# Side-chain recognition between a minibinder and threonine dehydratase

The target was threonine dehydratase from Bacillaceae, possibly a single domain of it. The binding site lay across a set of β-strands and their adjoining loops.

Target sequence: MEYTLQSIDSAIPCEVTIDDDNGRYMLRNADTSGEVFNSASELTQWVQQHWNEQQFVNPEEFRQLVHHLQEFIEQKKRLT

Starting minibinder, 84 residues: SSEEERERRKDWTVHLFGMAVRFYRRLKELIREAREAGDVARARVSEAELAALGARIEEEERAAKEEFRDPEVDRKLDRLRAKL

The binder's first helix ran over the target's Arg24, Met26, Arg28 and Glu15, while its second reached the target's Ser10 to Ile12 stretch, Arg28, Thr32 and Ser33. All structures and binding effects here were computed, not measured, and may be mistaken.

## Round 1: S46L

Ser46, in the binder's second helix, only grazed the target's Ala11. Tighter binding was computed for S46L, which became the running best. Leucine made the same marginal contact, so the contacts did not explain the gain.

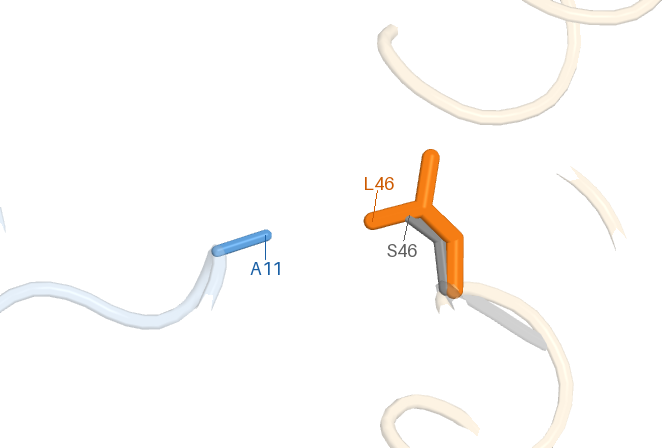
S46L beside Ala11, with the old side chain in gray, the new one in orange and the target in blue. In every panel, a dashed line is a polar contact in that particular model; the discussion ignores those that don't recur across predictions.

## Round 2: A20F

Ala20, in the binder's first helix, rested against the target's Arg28. With A20F in the binder, the complex was expected to be far less stable, and alanine was kept. The variant could not be placed reliably, perhaps because a phenyl ring did not fit where a methyl group had sat.

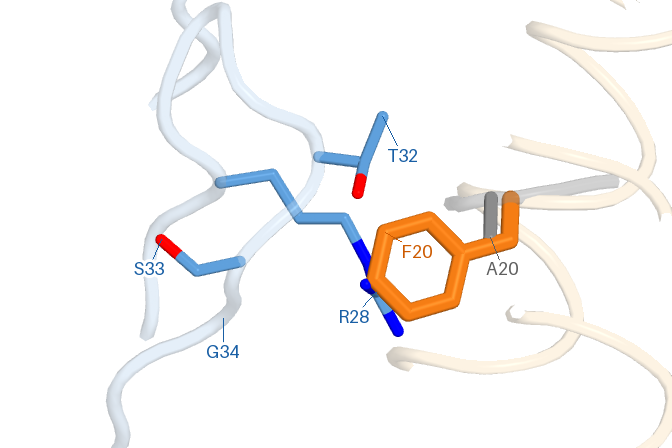
A20F laid onto the earlier design's pose, near target Arg28 and Thr32 to Gly34.

## Round 3: W12Q

The binder's Trp12, in the first helix, hydrogen-bonded to the backbone of target Gly23 and covered Met26 and Val36. Upon W12Q, the complex was predicted to form about as readily, and the running best stood. Glutamine met the target's Arg24, Met26 and Val36 and bonded to the backbone of Tyr25, apparently a fair exchange.

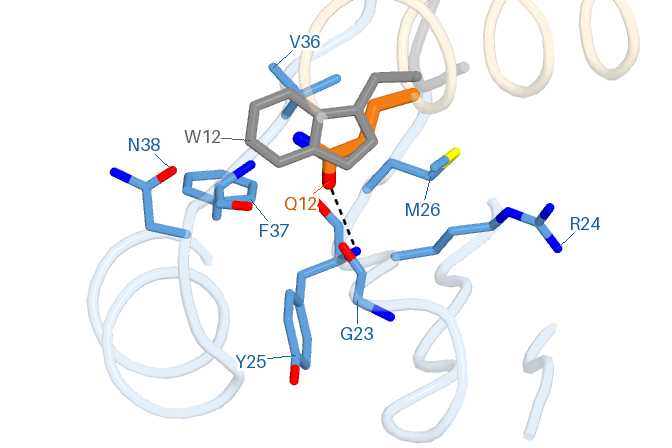
W12Q among target Gly23 to Met26 and Val36.

## Round 4: E49K

Glu49, in the binder's second helix, lay against target Ser10 and Ala11, hydrogen-bonding to the former and to the backbone of the latter. With E49K, the modelled complex seemed much more loosely bound, and the replacement was dropped. No dependable arrangement emerged; a long, positive side chain may have been hard to accommodate beside this loop.

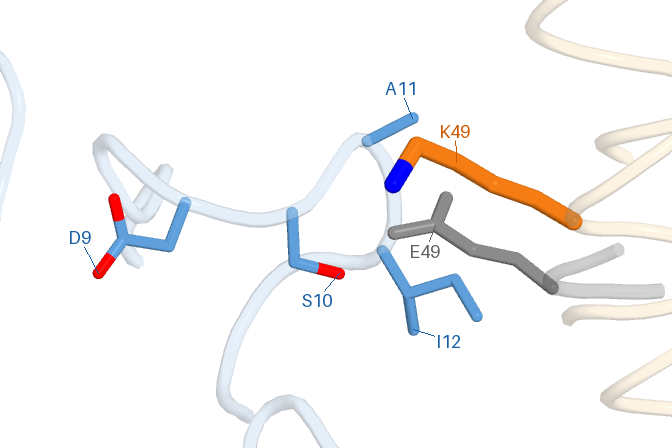
E49K alongside target Asp9 to Ile12.

## Round 5: H15D

His15, in the binder's first helix, hydrogen-bonded to target Arg24 and pressed against both it and Met26. Far weaker binding was computed for H15D, so histidine stayed. The new contacts were uncertain. Although aspartate complements arginine in charge, it probably could not reproduce the fit of the ring.

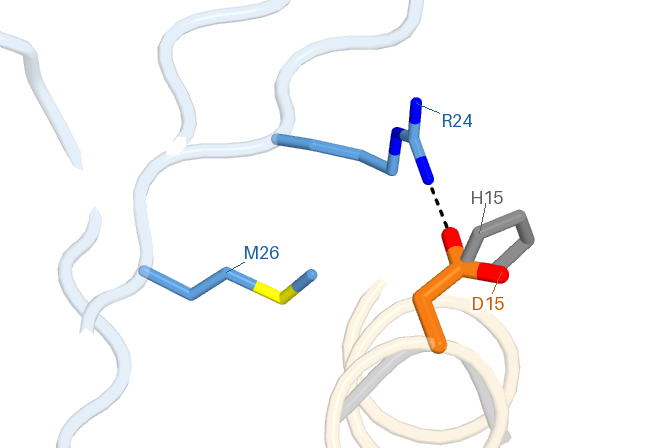
H15D with target Arg24 and Met26.

## Round 6: H15E

H15E put a longer acid in place of the same histidine, opposite target Arg24 and Met26. Given this replacement, the complex was predicted to be much less stable than with the running best, which was retained. The binder's position was unresolved, and extra reach seemed no substitute for the flat imidazole.

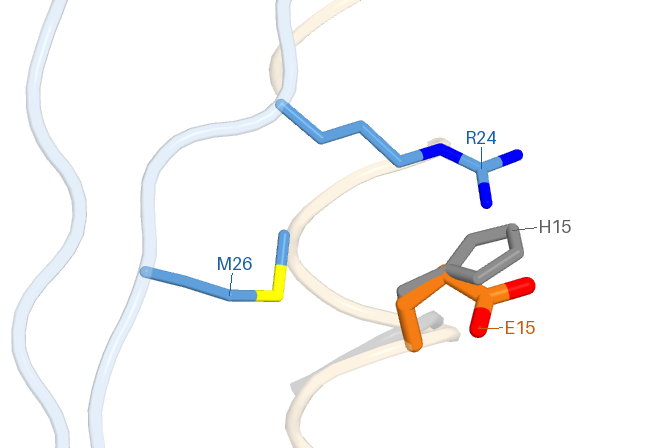
H15E facing target Arg24 and Met26.

## Round 7: E60D

Glu60, in the binder's second helix, formed a salt bridge with target Arg28. Upon E60D, the complex was expected to form far less readily, and the variant was set aside. No trustworthy structure resulted. Aspartate kept the charge but was a methylene shorter, which plausibly left the arginine out of reach.

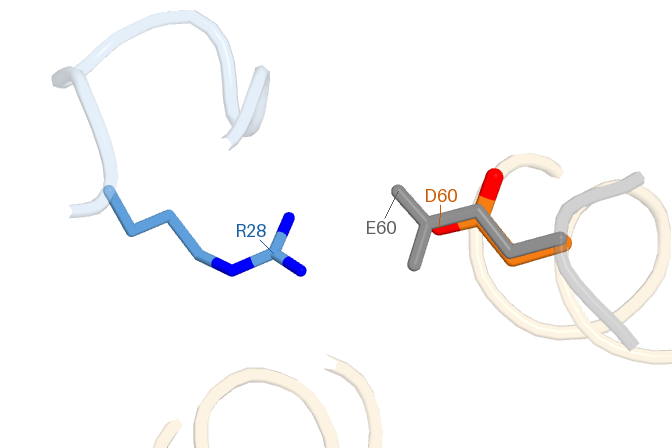
E60D and target Arg28.

## Round 8: L16Y

The binder's Leu16, in the first helix, nestled among target Met26, Arg28 and Gly34, with its backbone hydrogen-bonded to that arginine. With L16Y, the predicted complex seemed far more loosely bound, and leucine remained. The binding geometry was left in doubt; a rigid phenol probably matched this space less well than a branched aliphatic group.

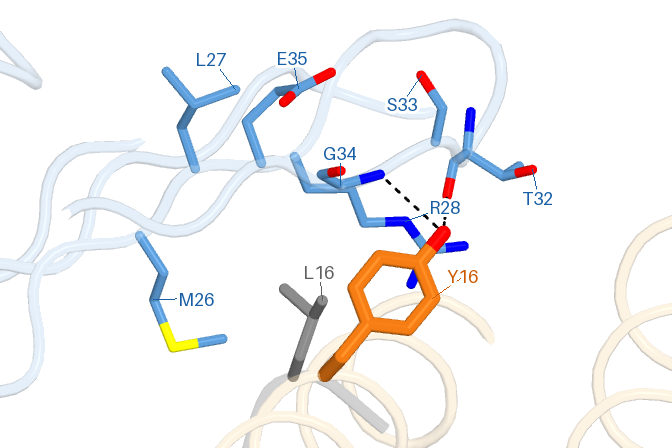
L16Y amid target Met26 to Arg28 and Thr32 to Glu35.

## Round 9: H15W

H15W enlarged the ring with which binder His15 engaged target Arg24 and Met26. Much weaker binding was computed for it, leaving the running best unchanged. New contacts could not be assigned with confidence. Aromatic character alone appeared insufficient, suggesting that histidine's size and hydrogen-bonding geometry mattered.

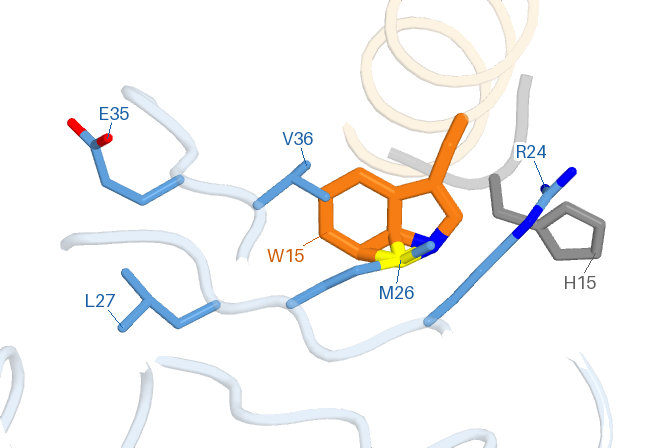
H15W near target Arg24, Met26 and Val36.

## Round 10: E49G

E49G removed the binder side chain that hydrogen-bonded to target Ser10 and the Ala11 backbone. Once the binder acquired it, the complex was predicted to be more stable, and E49G joined S46L in the running best. Glycine merely brushed target Ile12, and binder Leu27 lost its contact with that residue. These losses did not account for the gain, though the glutamate's hydrogen bonds may never have repaid the cost of stripping water from its charge.

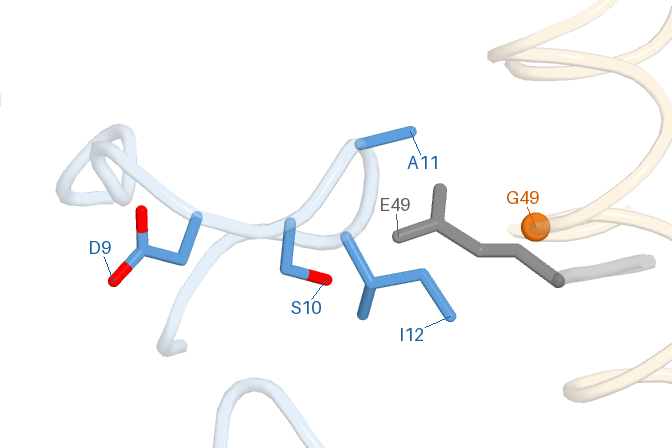
E49G beside target Asp9 to Ile12.

## Round 11: V45K

Val45, in the binder's second helix, had only a glancing contact with target Ala11. Upon V45K, the modelled complex formed about as readily, and the replacement was not carried forward. Lysine leaned on target Ser10, and binder Leu46 settled against target Ala11. Such peripheral contacts apparently added little.

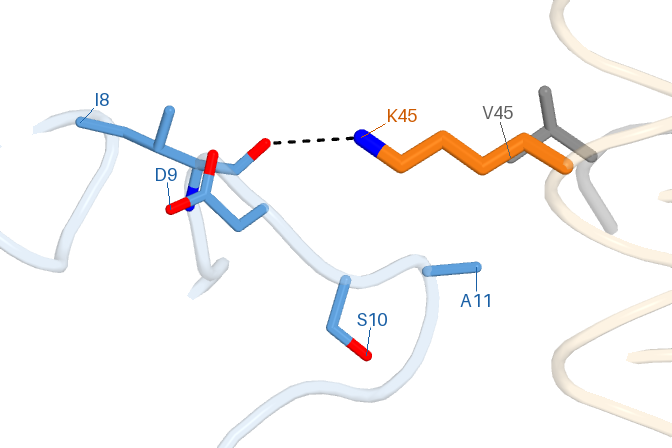
V45K next to target Ile8 to Ala11.

## Round 12: D11E

Asp11, in the binder's first helix, made a salt bridge to target Arg24. With D11E, the computed complex seemed much more loosely bound, so aspartate was retained. No reliable binding mode was found. Since the charge was conserved, the added length may have misaligned the ion pair.

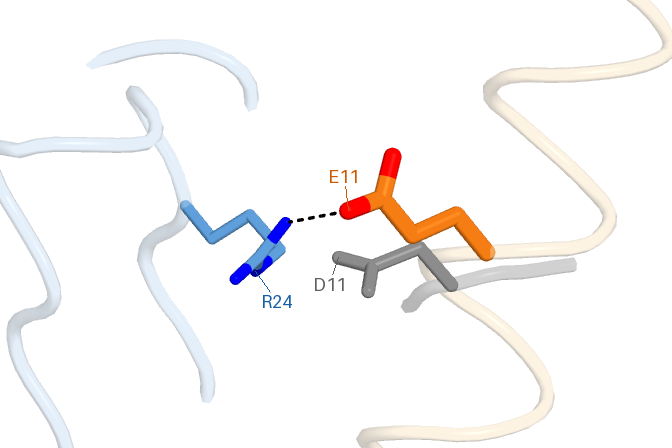
D11E opposite target Arg24.

## Round 13: E60R

E60R reversed the charge of binder Glu60, the salt-bridge partner of target Arg28. Far weaker binding was computed, and the running best held. The variant had no well-defined position on the target. The likely cause was loss of the ion pair, compounded by repulsion between arginines.

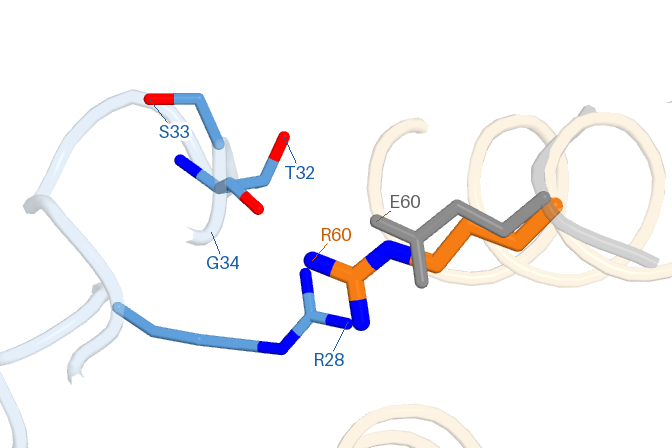
E60R laid onto the earlier design's pose, with target Arg28 and Thr32 to Gly34.

## Round 14: L16S

L16S placed a small polar group where binder Leu16 had contacted target Met26, Arg28 and Gly34. With serine there, the complex was expected to be far less stable, and the replacement was discarded. Its contacts were uncertain, but serine probably left a gap. Together with the tyrosine result, this pointed to a need for nonpolar bulk of moderate size.

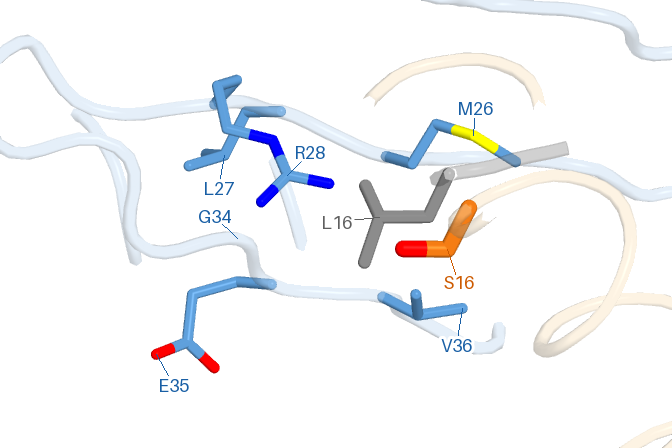
L16S among target Met26 to Arg28 and Gly34 to Val36.

## Round 15: H15D

H15D recurred, now in the binder carrying Gly49, where His15 still met target Arg24 and Met26. Upon this replacement, the complex was again predicted to form far less readily, and histidine was kept.

This time the contacts could be read. Asp15 touched both target residues and formed a salt bridge with Arg24. The binder's Leu16, Arg22 and Phe23 gained contacts with the target's Val36, Glu2 and Glu15, respectively. However, binder Asp11 lost its own bridge to Arg24, while binder Trp12 and Ala20 parted from target Met26 and Arg28. The new ion pair seemingly displaced an existing one and shifted the helix.

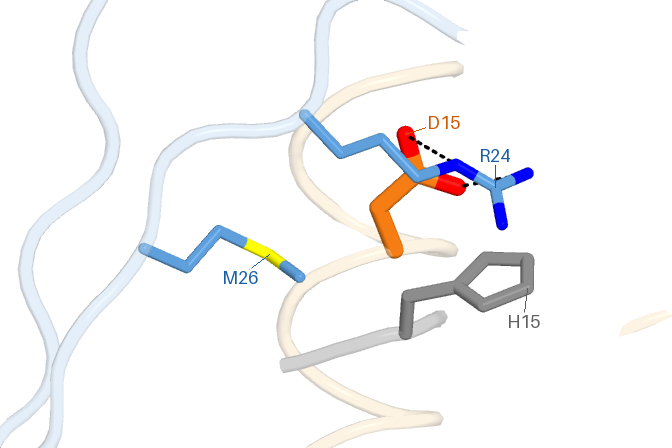
H15D against target Arg24 and Met26.

## Round 16: E60D

E60D also returned in the binder carrying Gly49, shortening the acid paired with target Arg28. With it, the modelled complex again seemed far more loosely bound, and glutamate stayed. The binder could not be located with any certainty. The same result in both backgrounds supported the inference that reach mattered.

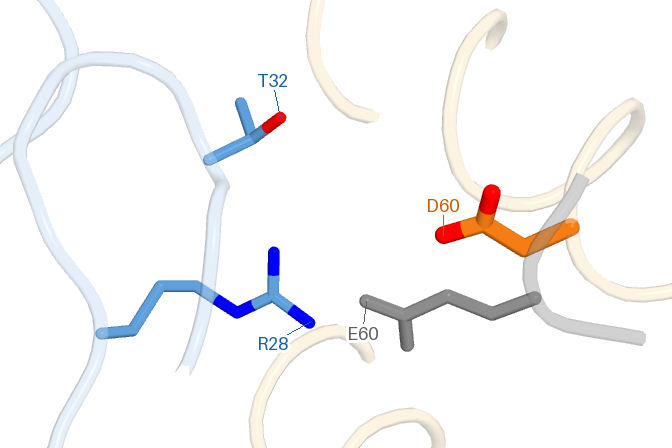
E60D near target Arg28 and Thr32.

## Round 17: H15E

H15E was likewise repeated on the running best, removing the ring that contacted target Arg24 and Met26. Much weaker binding was computed once more, and the variant was not kept. It yielded no credible arrangement, again suggesting that a complementary charge could not replace histidine's shape.

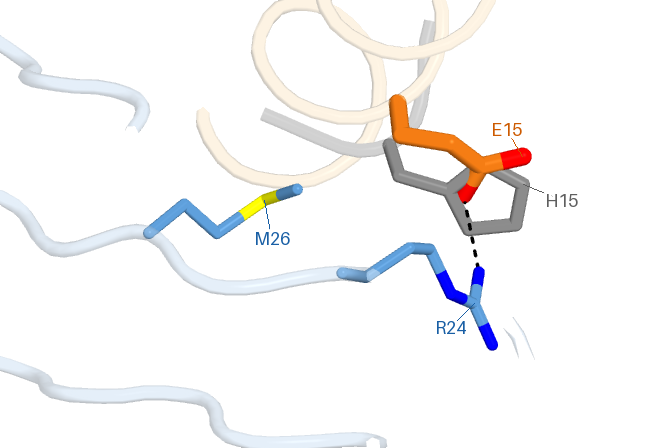
H15E beside target Arg24 and Met26.

## Round 18: M19A

Met19, in the binder's first helix, stretched across target Glu15, Met26, Leu27 and Arg28. For a binder bearing M19A, the complex was predicted to be far less stable, so methionine remained. The structure was indeterminate, but a methyl group presumably could not cover the strand surface that the long, flexible side chain had spanned.

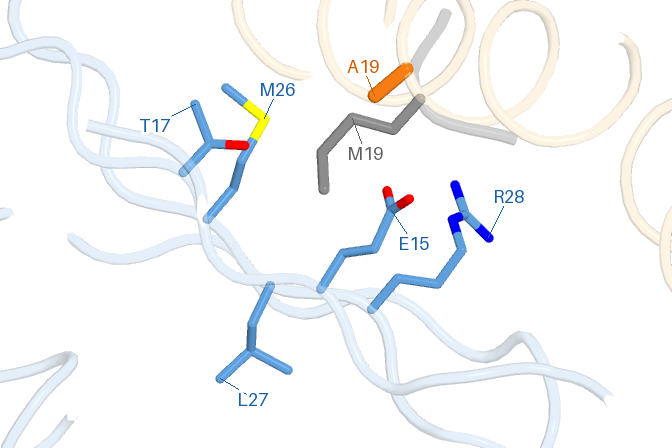
M19A over target Glu15, Thr17 and Met26 to Arg28.

## Round 19: F23P

Phe23, in the binder's first helix, sat against the target's loop residues Ile12 and Pro13. Upon F23P, the complex was predicted to form more readily, and the replacement was adopted. Proline contacted target Pro13 and Glu15. Binder Met19 left target Arg28 and gained Val16 and Thr17, while binder Leu27 reached target Ala11. Proline usually disturbs a helix, but here a local bend or the smaller ring may have let its neighbours seat better.

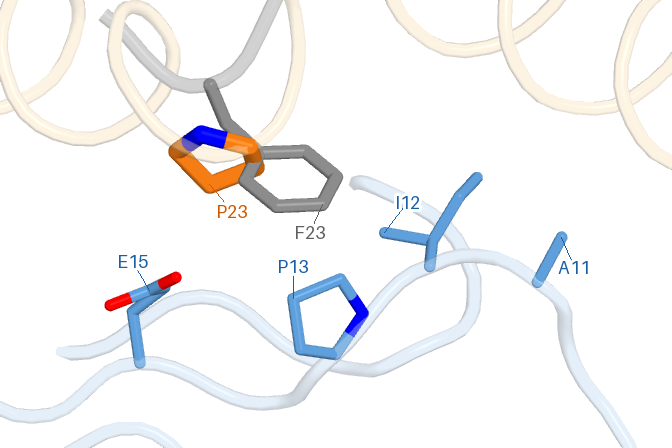
F23P with target Ala11, Ile12, Pro13 and Glu15.

## The final design

The best design overall combined S46L, E49G and F23P, and its predicted binding was far better than that of the starting design.

Final sequence: SSEEERERRKDWTVHLFGMAVRPYRRLKELIREAREAGDVARARVLEAGLAALGARIEEEERAAKEEFRDPEVDRKLDRLRAKL

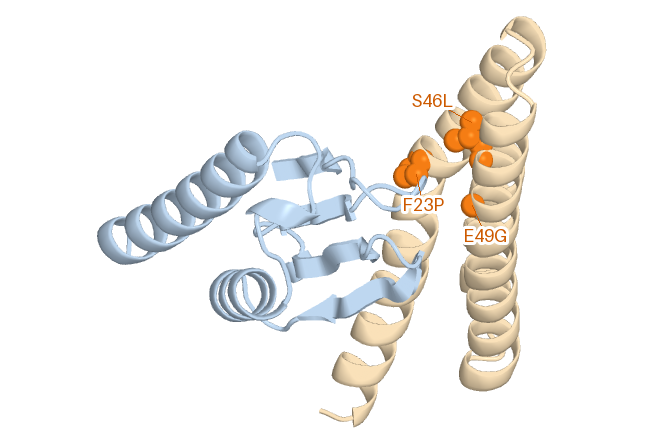
The whole final complex, with the target in pale blue, the binder in pale orange and the side chains changed by S46L, E49G and F23P as orange spheres.

## What the target wanted from a binder

The predictions favored a closely fitted first helix over the target's strands. On the binder, this meant a medium aliphatic side chain at Leu16, a long nonpolar one at Met19, a small one at Ala20 and a compact hydrogen-bonding ring at His15. Position 12 was more permissive, accepting tryptophan or glutamine, each of which bonded to the target's backbone.

They also favored an acid of particular length for each target arginine: binder Asp11 for Arg24 and binder Glu60 for Arg28. Near the target's Ala11 to Pro13 loop, the preferred binder residues were Pro23, Leu46 and Gly49, although the reasons were less clear and added contacts were a poor guide to improvement.

The changes to avoid in the binder, by these predictions, were acids or tryptophan at position 15, tyrosine or serine at 16, truncation at 19, a bulky ring at 20, positive charge at 49 or 60, and any exchange of aspartate and glutamate at 11 or 60.